# Antibody variants against a DUF3277 domain-containing protein

Target, a DUF3277 domain-containing protein from Pseudomonadota: MELTHVIVPKTSIGGVTIGENISKVQARLSGRYKTENGAHSLTIENGLITAYHDADGIISALSCNADFKGNFENRLWPGMTVADVLKHSRQQVAWSGFVQIDQISGVGLSLPEECDDFDALTDHLDLDFVFNELWVYVF

Starting antibody heavy (HC) and light (LC) variable domains, each numbered sequentially: VH: QVQLVQSGAEVKKPGSSVKVSCKASGYNVIFSIISWVRQAPGQGLEWIGGIFIFSENPNYNAKFQGRVTITVDKSTTTAYMELSSLRSEDTAVYFCARARAGSGTLYFRVWGQGTTVTVSS VL: DIQMTQSPSSLSASVGDRVTITCKASQSINNLLAWYQQKPGKAPKFLIYAASTRASGVPDRFSGSGSGTDFTLTISSLQPEDFATYFCQQYYSDTLTFGQGTKLEIK

Co-folded model of the target and the binder:
Amino acid sequence: MELTHVIVPKTSIGGVTIGENISKVQARLSGRYKTENGAHSLTIENGLITAYHDADGIISALSCNADFKGNFENRLWPGMTVADVLKHSRQQVAWSGFVQIDQISGVGLSLPEECDDFDALTDHLDLDFVFNELWVYVF
Amino acid sequence: QVQLVQSGAEVKKPGSSVKVSCKASGYNVIFSIISWVRQAPGQGLEWIGGIFIFSENPNYNAKFQGRVTITVDKSTTTAYMELSSLRSEDTAVYFCARARAGSGTLYFRVWGQGTTVTVSS
Amino acid sequence: DIQMTQSPSSLSASVGDRVTITCKASQSINNLLAWYQQKPGKAPKFLIYAASTRASGVPDRFSGSGSGTDFTLTISSLQPEDFATYFCQQYYSDTLTFGQGTKLEIK
């Protein structure tokens, strides 16, 4: 099974889906992709996609790094700059340690911890700053 | 900014249990890993375990497996560490500390004030 | 577990001195190393992550270097407030370990 290039808010990254068991995900990716079990997560291709799971192995959140080639509607992708975010959105807010755009819940770009709140995205970040990590989650 | 506030000092007898709380407050703390680190008098830092608040998924240092239970109340963002079958060598200051969840991010920007646990006859 | 060994265990230095503290890992941890400062009776204070990246608000006199197994923390011009115990911590493994500490005393 191949990973896709699609990010779906609240749902999936690359076809890895919230609510799946990591053992089934690992089995279907076996032989094609490197996977590694951590204490809280299943890491795919050295962090290309990371699936965070509960004690029973049920995926509850996902992240991807800047090597992931997928996006959400050509509006959000890991590796975006601050300039890119401003170009592809009208509103940017800090939400749960992420940049959330245009009130779209369940997807966001990871803020650096030292800049995890803002009135404007450029308050503490230069236009060329790169967001290296994107998360998909559901509350 | 994120703050961690711990419960007060405890004096315990050998063989009993202690439960220490750590309330995380501030913006956006639910995607945090709360870890517990202890320091015996005059000694270094020893990692006990941690929990990812969002998934309520604990991880333990094998040295404490079977004696420690780490839990979280997701609605109040409060983590708990319970250590059972206490011995005098468990006398220490117990800290909670926060890391963000992520790849290669298990370093602790914020620490609680510490909770002194004294185990004596 | 990955053992972290610090050197020296203690040292004395004067205000204005350059001080170097080392941390050695029992296996490669790439650059996944943090440094902390701890004063008596206080919680550790975060200084450096990724071996060399200073935390916000940490003075420029603090710098970290290294990769693999050998790491250093350098204080370029020691100040009175820098007397403390310093710890390294690896986060390459899910089982986190700290160095035993280096006590820095100001003459």

All structures and outcomes here come from computation, not from experiment.

## Variant 1

HC Ser103 grazes the target, and HC Arg109 forms a salt bridge with target Glu113. Can a variant with HC Ser103 to Leu and Arg109 to Lys out-bind the start?

No, a tie is predicted, so the start stays. Lysine keeps the positive charge and the bridge, while leucine makes only faint contact.

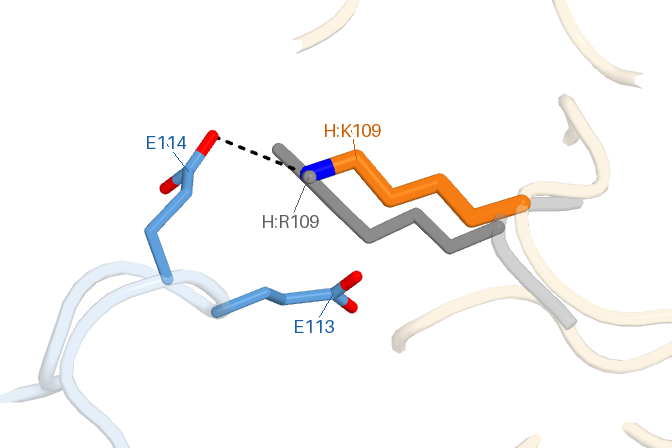
HC Arg109 to Lys near target Glu113 and Glu114, with the old side chain gray, the new one orange and target residues blue. In every panel, a dashed line is a polar contact in that particular model; a bond that most other predictions lack is treated as absent in the text.

## Variant 2

HC Asn57 hydrogen-bonds to the target backbone at Ala39 and His53. How does HC Asn57 to Ser alter recognition?

Predicted recognition worsens. Serine keeps a backbone bond to target His40 and packing on Asp54 but loses both other bonds, probably because it is too short.

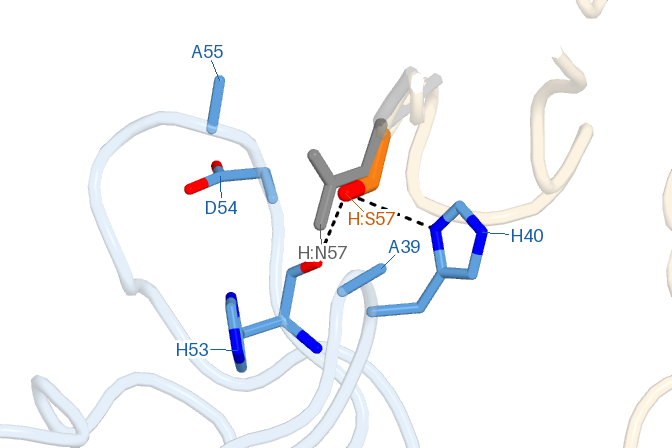
HC Asn57 to Ser near target Ala39, His40, His53 and Asp54.

## Variant 3

HC Arg98 pairs with target Glu113, and HC Ala101 rests on target Trp135. Is HC Arg98 to Asn with Ala101 to Phe harmful or helpful?

Very harmful, the prediction suggests. No reliable bound arrangement emerges. Lost charge pairing or crowding by the new ring could be responsible.

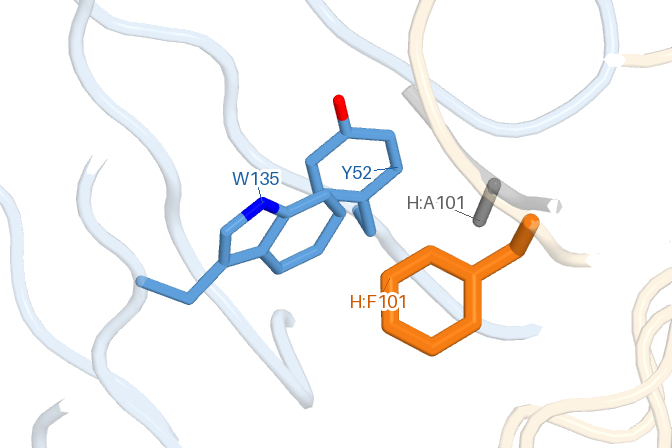
HC Ala101 to Phe near target Tyr52 and Trp135.

## Variant 4

HC Gly102 and Ser103 both skim target Tyr52 and Glu133. Would HC Gly102 to Trp with Ser103 to Tyr improve our hit?

No, a predicted setback. Tryptophan meets target Ser63, Asn65, Glu133 and Trp135, and tyrosine meets Thr43, Asn46 and Gly47. However, HC Ala101 loses its packing on target Trp135, suggesting that the added bulk shifts the loop.

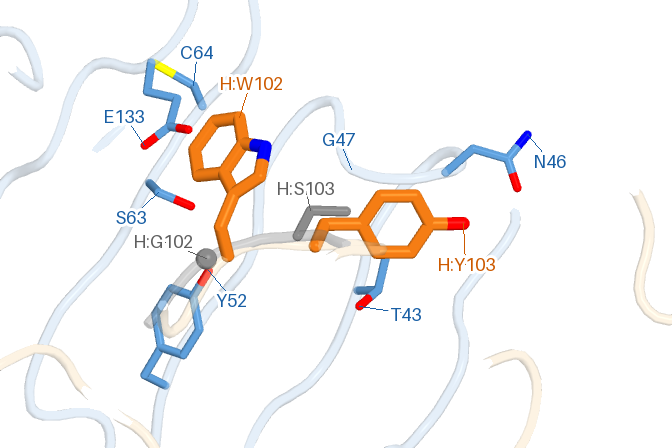
HC Gly102 to Trp and Ser103 to Tyr near target Thr43, Asn46, Ser63 and Glu133.

## Variant 5

HC Asn59 lies against target Ala39. Is HC Asn59 to Gln bad news for binding?

Yes, it is predicted to be. Glutamine keeps that contact, but HC Asn57 loses its bond to the target's Ala39 backbone. The longer side chain may disturb its neighbour.

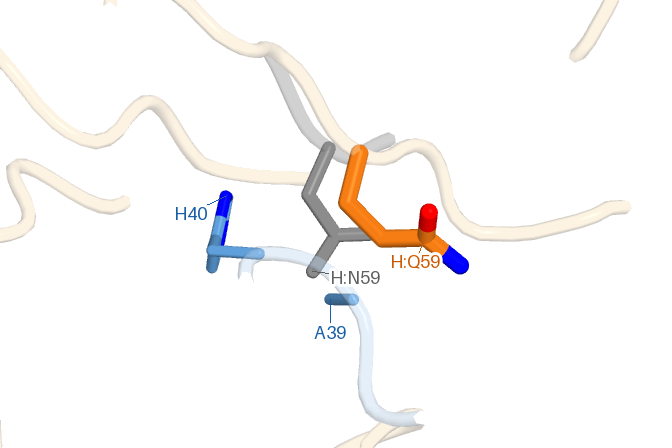
HC Asn59 to Gln near target Ala39 and His40.

## Variant 6

HC Ser55 hydrogen-bonds to the target's His53 backbone, while HC Ser103 makes little contact. Can a variant with HC Ser55 to Thr and Ser103 to Tyr out-bind the start?

Yes, it is predicted to, and it becomes the best design so far. Threonine keeps the bond and, with an extra methyl group, packs against target Tyr52 and His53. Tyrosine covers target Thr43, Asn46 and Gly47. Either added surface could explain the gain.

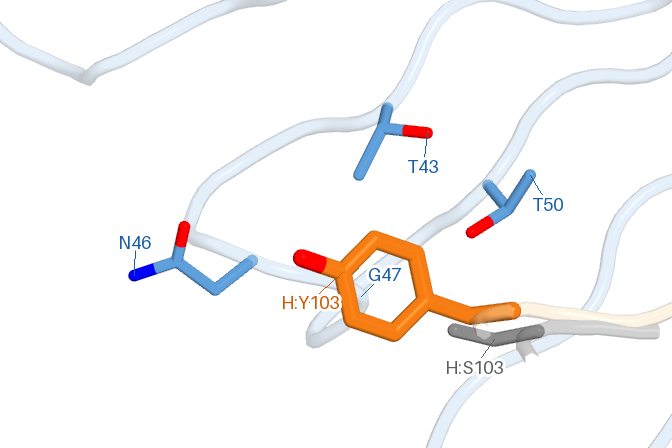
HC Ser103 to Tyr near target Thr43, Asn46 and Gly47.

## Variant 7

HC Pro58 brushes target His40, and HC Tyr103 covers the patch around target Asn46. How do HC Pro58 to Ala and Tyr103 to Ser alter recognition?

Modelled recognition worsens. Alanine remains peripheral, serine leaves the patch bare, and HC Arg100 loses a salt bridge to target Glu133. The missing ring is a plausible cause, though losing proline's rigidity may contribute.

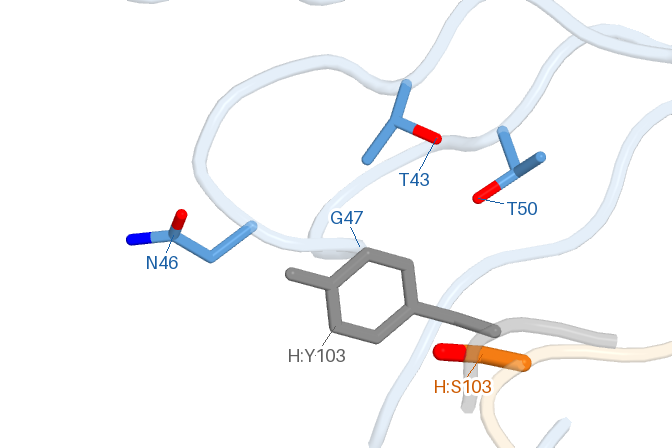
HC Tyr103 to Ser near target Thr43, Asn46 and Gly47.

## Variant 8

HC Ile33, in the first binding loop, presses against target His40. Is HC Ile33 to Thr harmful or helpful?

Very harmful, by prediction. The smaller, more polar threonine hardly reaches the histidine, whose ring seems to need a nonpolar support.

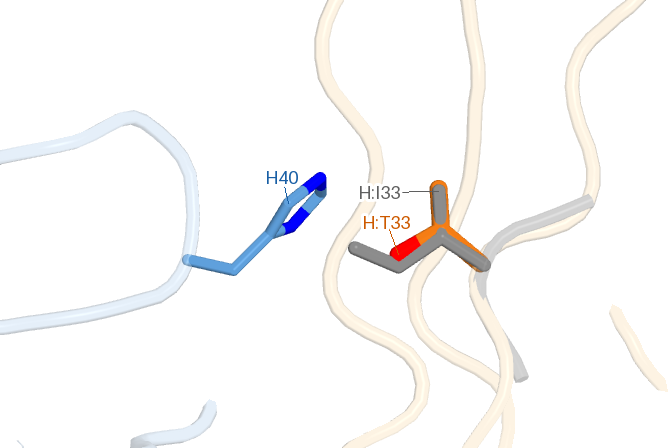
HC Ile33 to Thr near target His40.

## Variant 9

HC Phe31 sits among target Phe98, Trp135 and Tyr137, while HC Pro58 grazes target His40. Would HC Phe31 to Tyr with Pro58 to Thr improve on the best design so far?

No, a large setback is predicted. Tyrosine loses contact with target Tyr137, and threonine makes little contact. The hydroxyl may suit this aromatic cluster poorly, or replacing proline may loosen its loop.

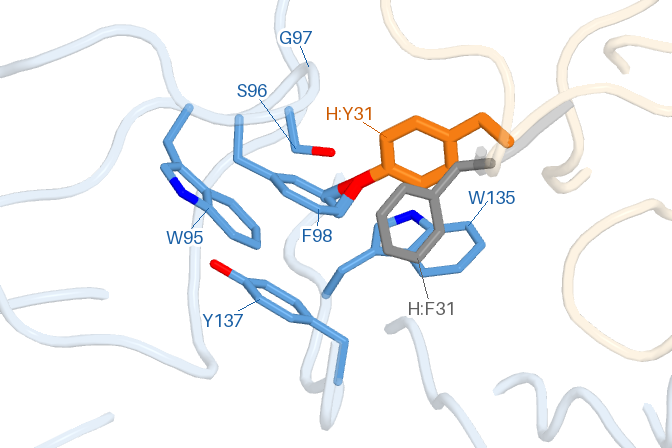
HC Phe31 to Tyr near target Phe98, Trp135 and Tyr137.

## Variant 10

HC Gly104, in the third binding loop, has no lasting contact with the target. Is HC Gly104 to Asn bad news for binding?

No, the prediction is good news, and the change is kept. Asparagine also stays clear of the target, so contacts do not explain the gain.

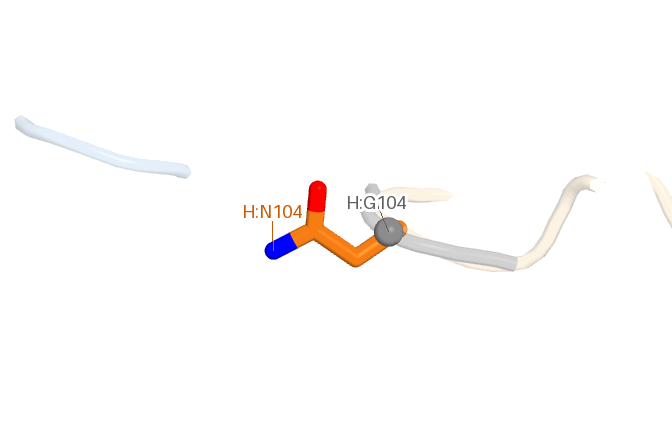
HC Gly104 to Asn, with no target residue close enough to draw.

## Variant 11

HC Phe31 touches the target's aromatic cluster and Ser96, while HC Phe54 lies on target Ser60, Ala61 and Phe139. Can a variant with HC Phe31 to Trp and Phe54 to Tyr out-bind the best design so far?

Yes, it is expected to, and both changes carry forward. Tryptophan hydrogen-bonds to target Ser96 at its side chain and backbone, and tyrosine to the target's Ser60 backbone. HC Tyr27 also gains a bond to the target's Ser96 backbone. Adding polar bonds while keeping most ring packing probably helps, though neither change is tested alone.

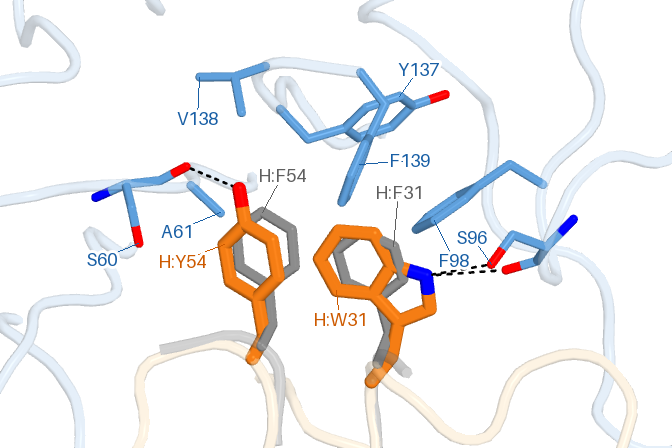
HC Phe31 to Trp and Phe54 to Tyr near target Ser60, Ser96, Phe98 and Phe139.

## Variant 12

HC Tyr27 hydrogen-bonds to the target backbone from Ala94 to Ser96, and HC Asn59 touches target Ala39. How do HC Tyr27 to Ile and Asn59 to Asp alter recognition?

Predicted recognition is about unchanged, and neither is kept. Isoleucine loses those bonds, aspartate keeps its contact, and HC Trp31 gains packing on target Trp95. The lost bonds may be dispensable or offset elsewhere.

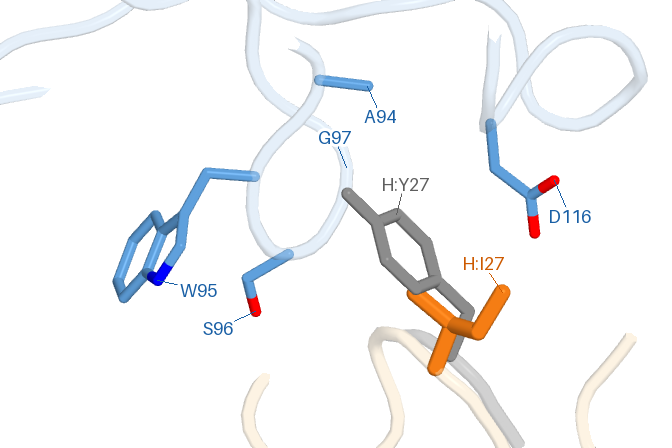
HC Tyr27 to Ile near target Ala94, Trp95, Ser96 and Asp116.

## Variant 13

HC Trp31 bonds to target Ser96, and HC Tyr103 now bonds to the target's Asn46 backbone as well as packing there. Is HC Trp31 to Phe with Tyr103 to Ser harmful or helpful?

Harmful, as modelled. Phenylalanine keeps much of the aromatic packing but loses the bonds and target Phe139, while serine makes scant contact. Both losses may contribute.

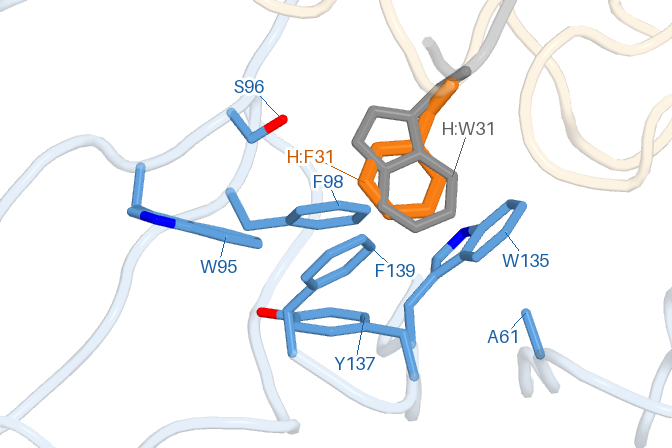
HC Trp31 to Phe near target Ser96, Phe98, Trp135 and Phe139.

## Variant 14

HC Thr55 rests on target Tyr52 and His53, and LC Asp94 bonds to the target's Ala39 backbone. Would HC Thr55 to Asn with LC Asp94 to Asn improve our hit?

No, it is a predicted sideways move and is not kept. HC Asn55 bonds to target Ser60 and the His53 backbone but leaves Tyr52. LC Asn94 adds a bond to the target's Asn37 backbone. The new bonds may merely repay lost packing and displaced water.

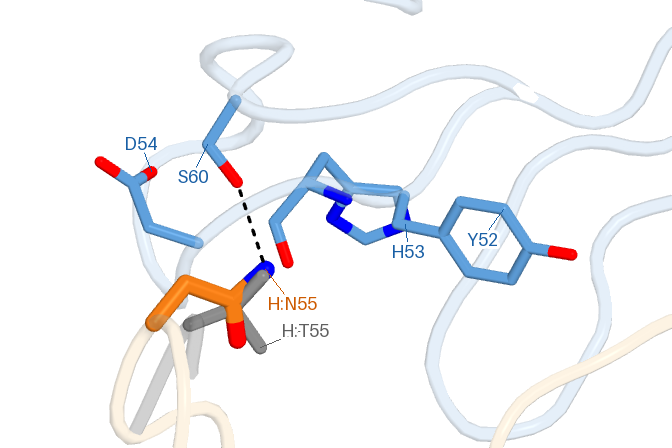
HC Thr55 to Asn near target Tyr52, His53, Asp54 and Ser60.

## Variant 15

HC Tyr103 covers target Thr43, Asn46 and Gly47, and LC Ser56 touches target Glu114. Is HC Tyr103 to Gly with LC Ser56 to Arg bad news for binding?

Yes, the prediction is bad news. Glycine makes a backbone bond to target Glu133 but gives up the ring's packing. Arginine scarcely meets target Glu114 despite their opposite charges. Lost packing at either site could be the cause.

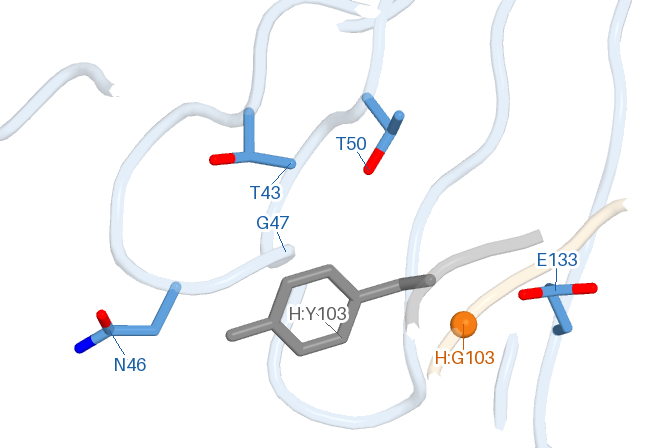
HC Tyr103 to Gly near target Thr43, Asn46, Gly47 and Glu133.

## The final design

Variant 11 is the best overall and is predicted to bind far better than the start. It carries HC Phe31 to Trp, Phe54 to Tyr, Ser55 to Thr, Ser103 to Tyr and Gly104 to Asn.

Final sequence: VH: QVQLVQSGAEVKKPGSSVKVSCKASGYNVIWSIISWVRQAPGQGLEWIGGIFIYTENPNYNAKFQGRVTITVDKSTTTAYMELSSLRSEDTAVYFCARARAGYNTLYFRVWGQGTTVTVSS VL: DIQMTQSPSSLSASVGDRVTITCKASQSINNLLAWYQQKPGKAPKFLIYAASTRASGVPDRFSGSGSGTDFTLTISSLQPEDFATYFCQQYYSDTLTFGQGTKLEIK

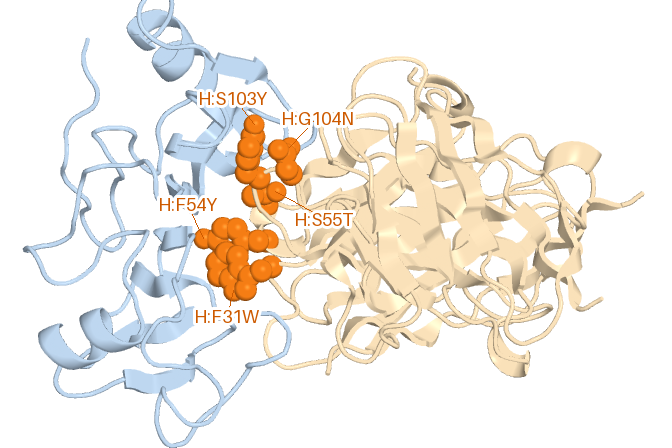
The final complex, with the target pale blue, the binder pale orange and side chains that differ from the start as orange spheres.

## What this target wants

The predictions favor rings that both pack and hydrogen-bond: HC Trp31 at the target's aromatic cluster, HC Tyr54 beside target Ser60, and HC Tyr103 over target Asn46. They also favor HC Thr55 against target Tyr52. Evidence for all four comes from paired changes.

Single changes support nonpolar HC Ile33 against target His40 and asparagine at HC 57, 59 and 104, the last without direct contact. The favored design also keeps positive side chains at HC 98, 100 and 109, facing target Glu113 and Glu114.

The predictions argue against shortening HC 33 or 57 and against lengthening HC 59. Less certainly, because other changes came with them, they argue against bulky rings at HC 101 or 102, replacing HC Pro58, and removing the ring at HC 103.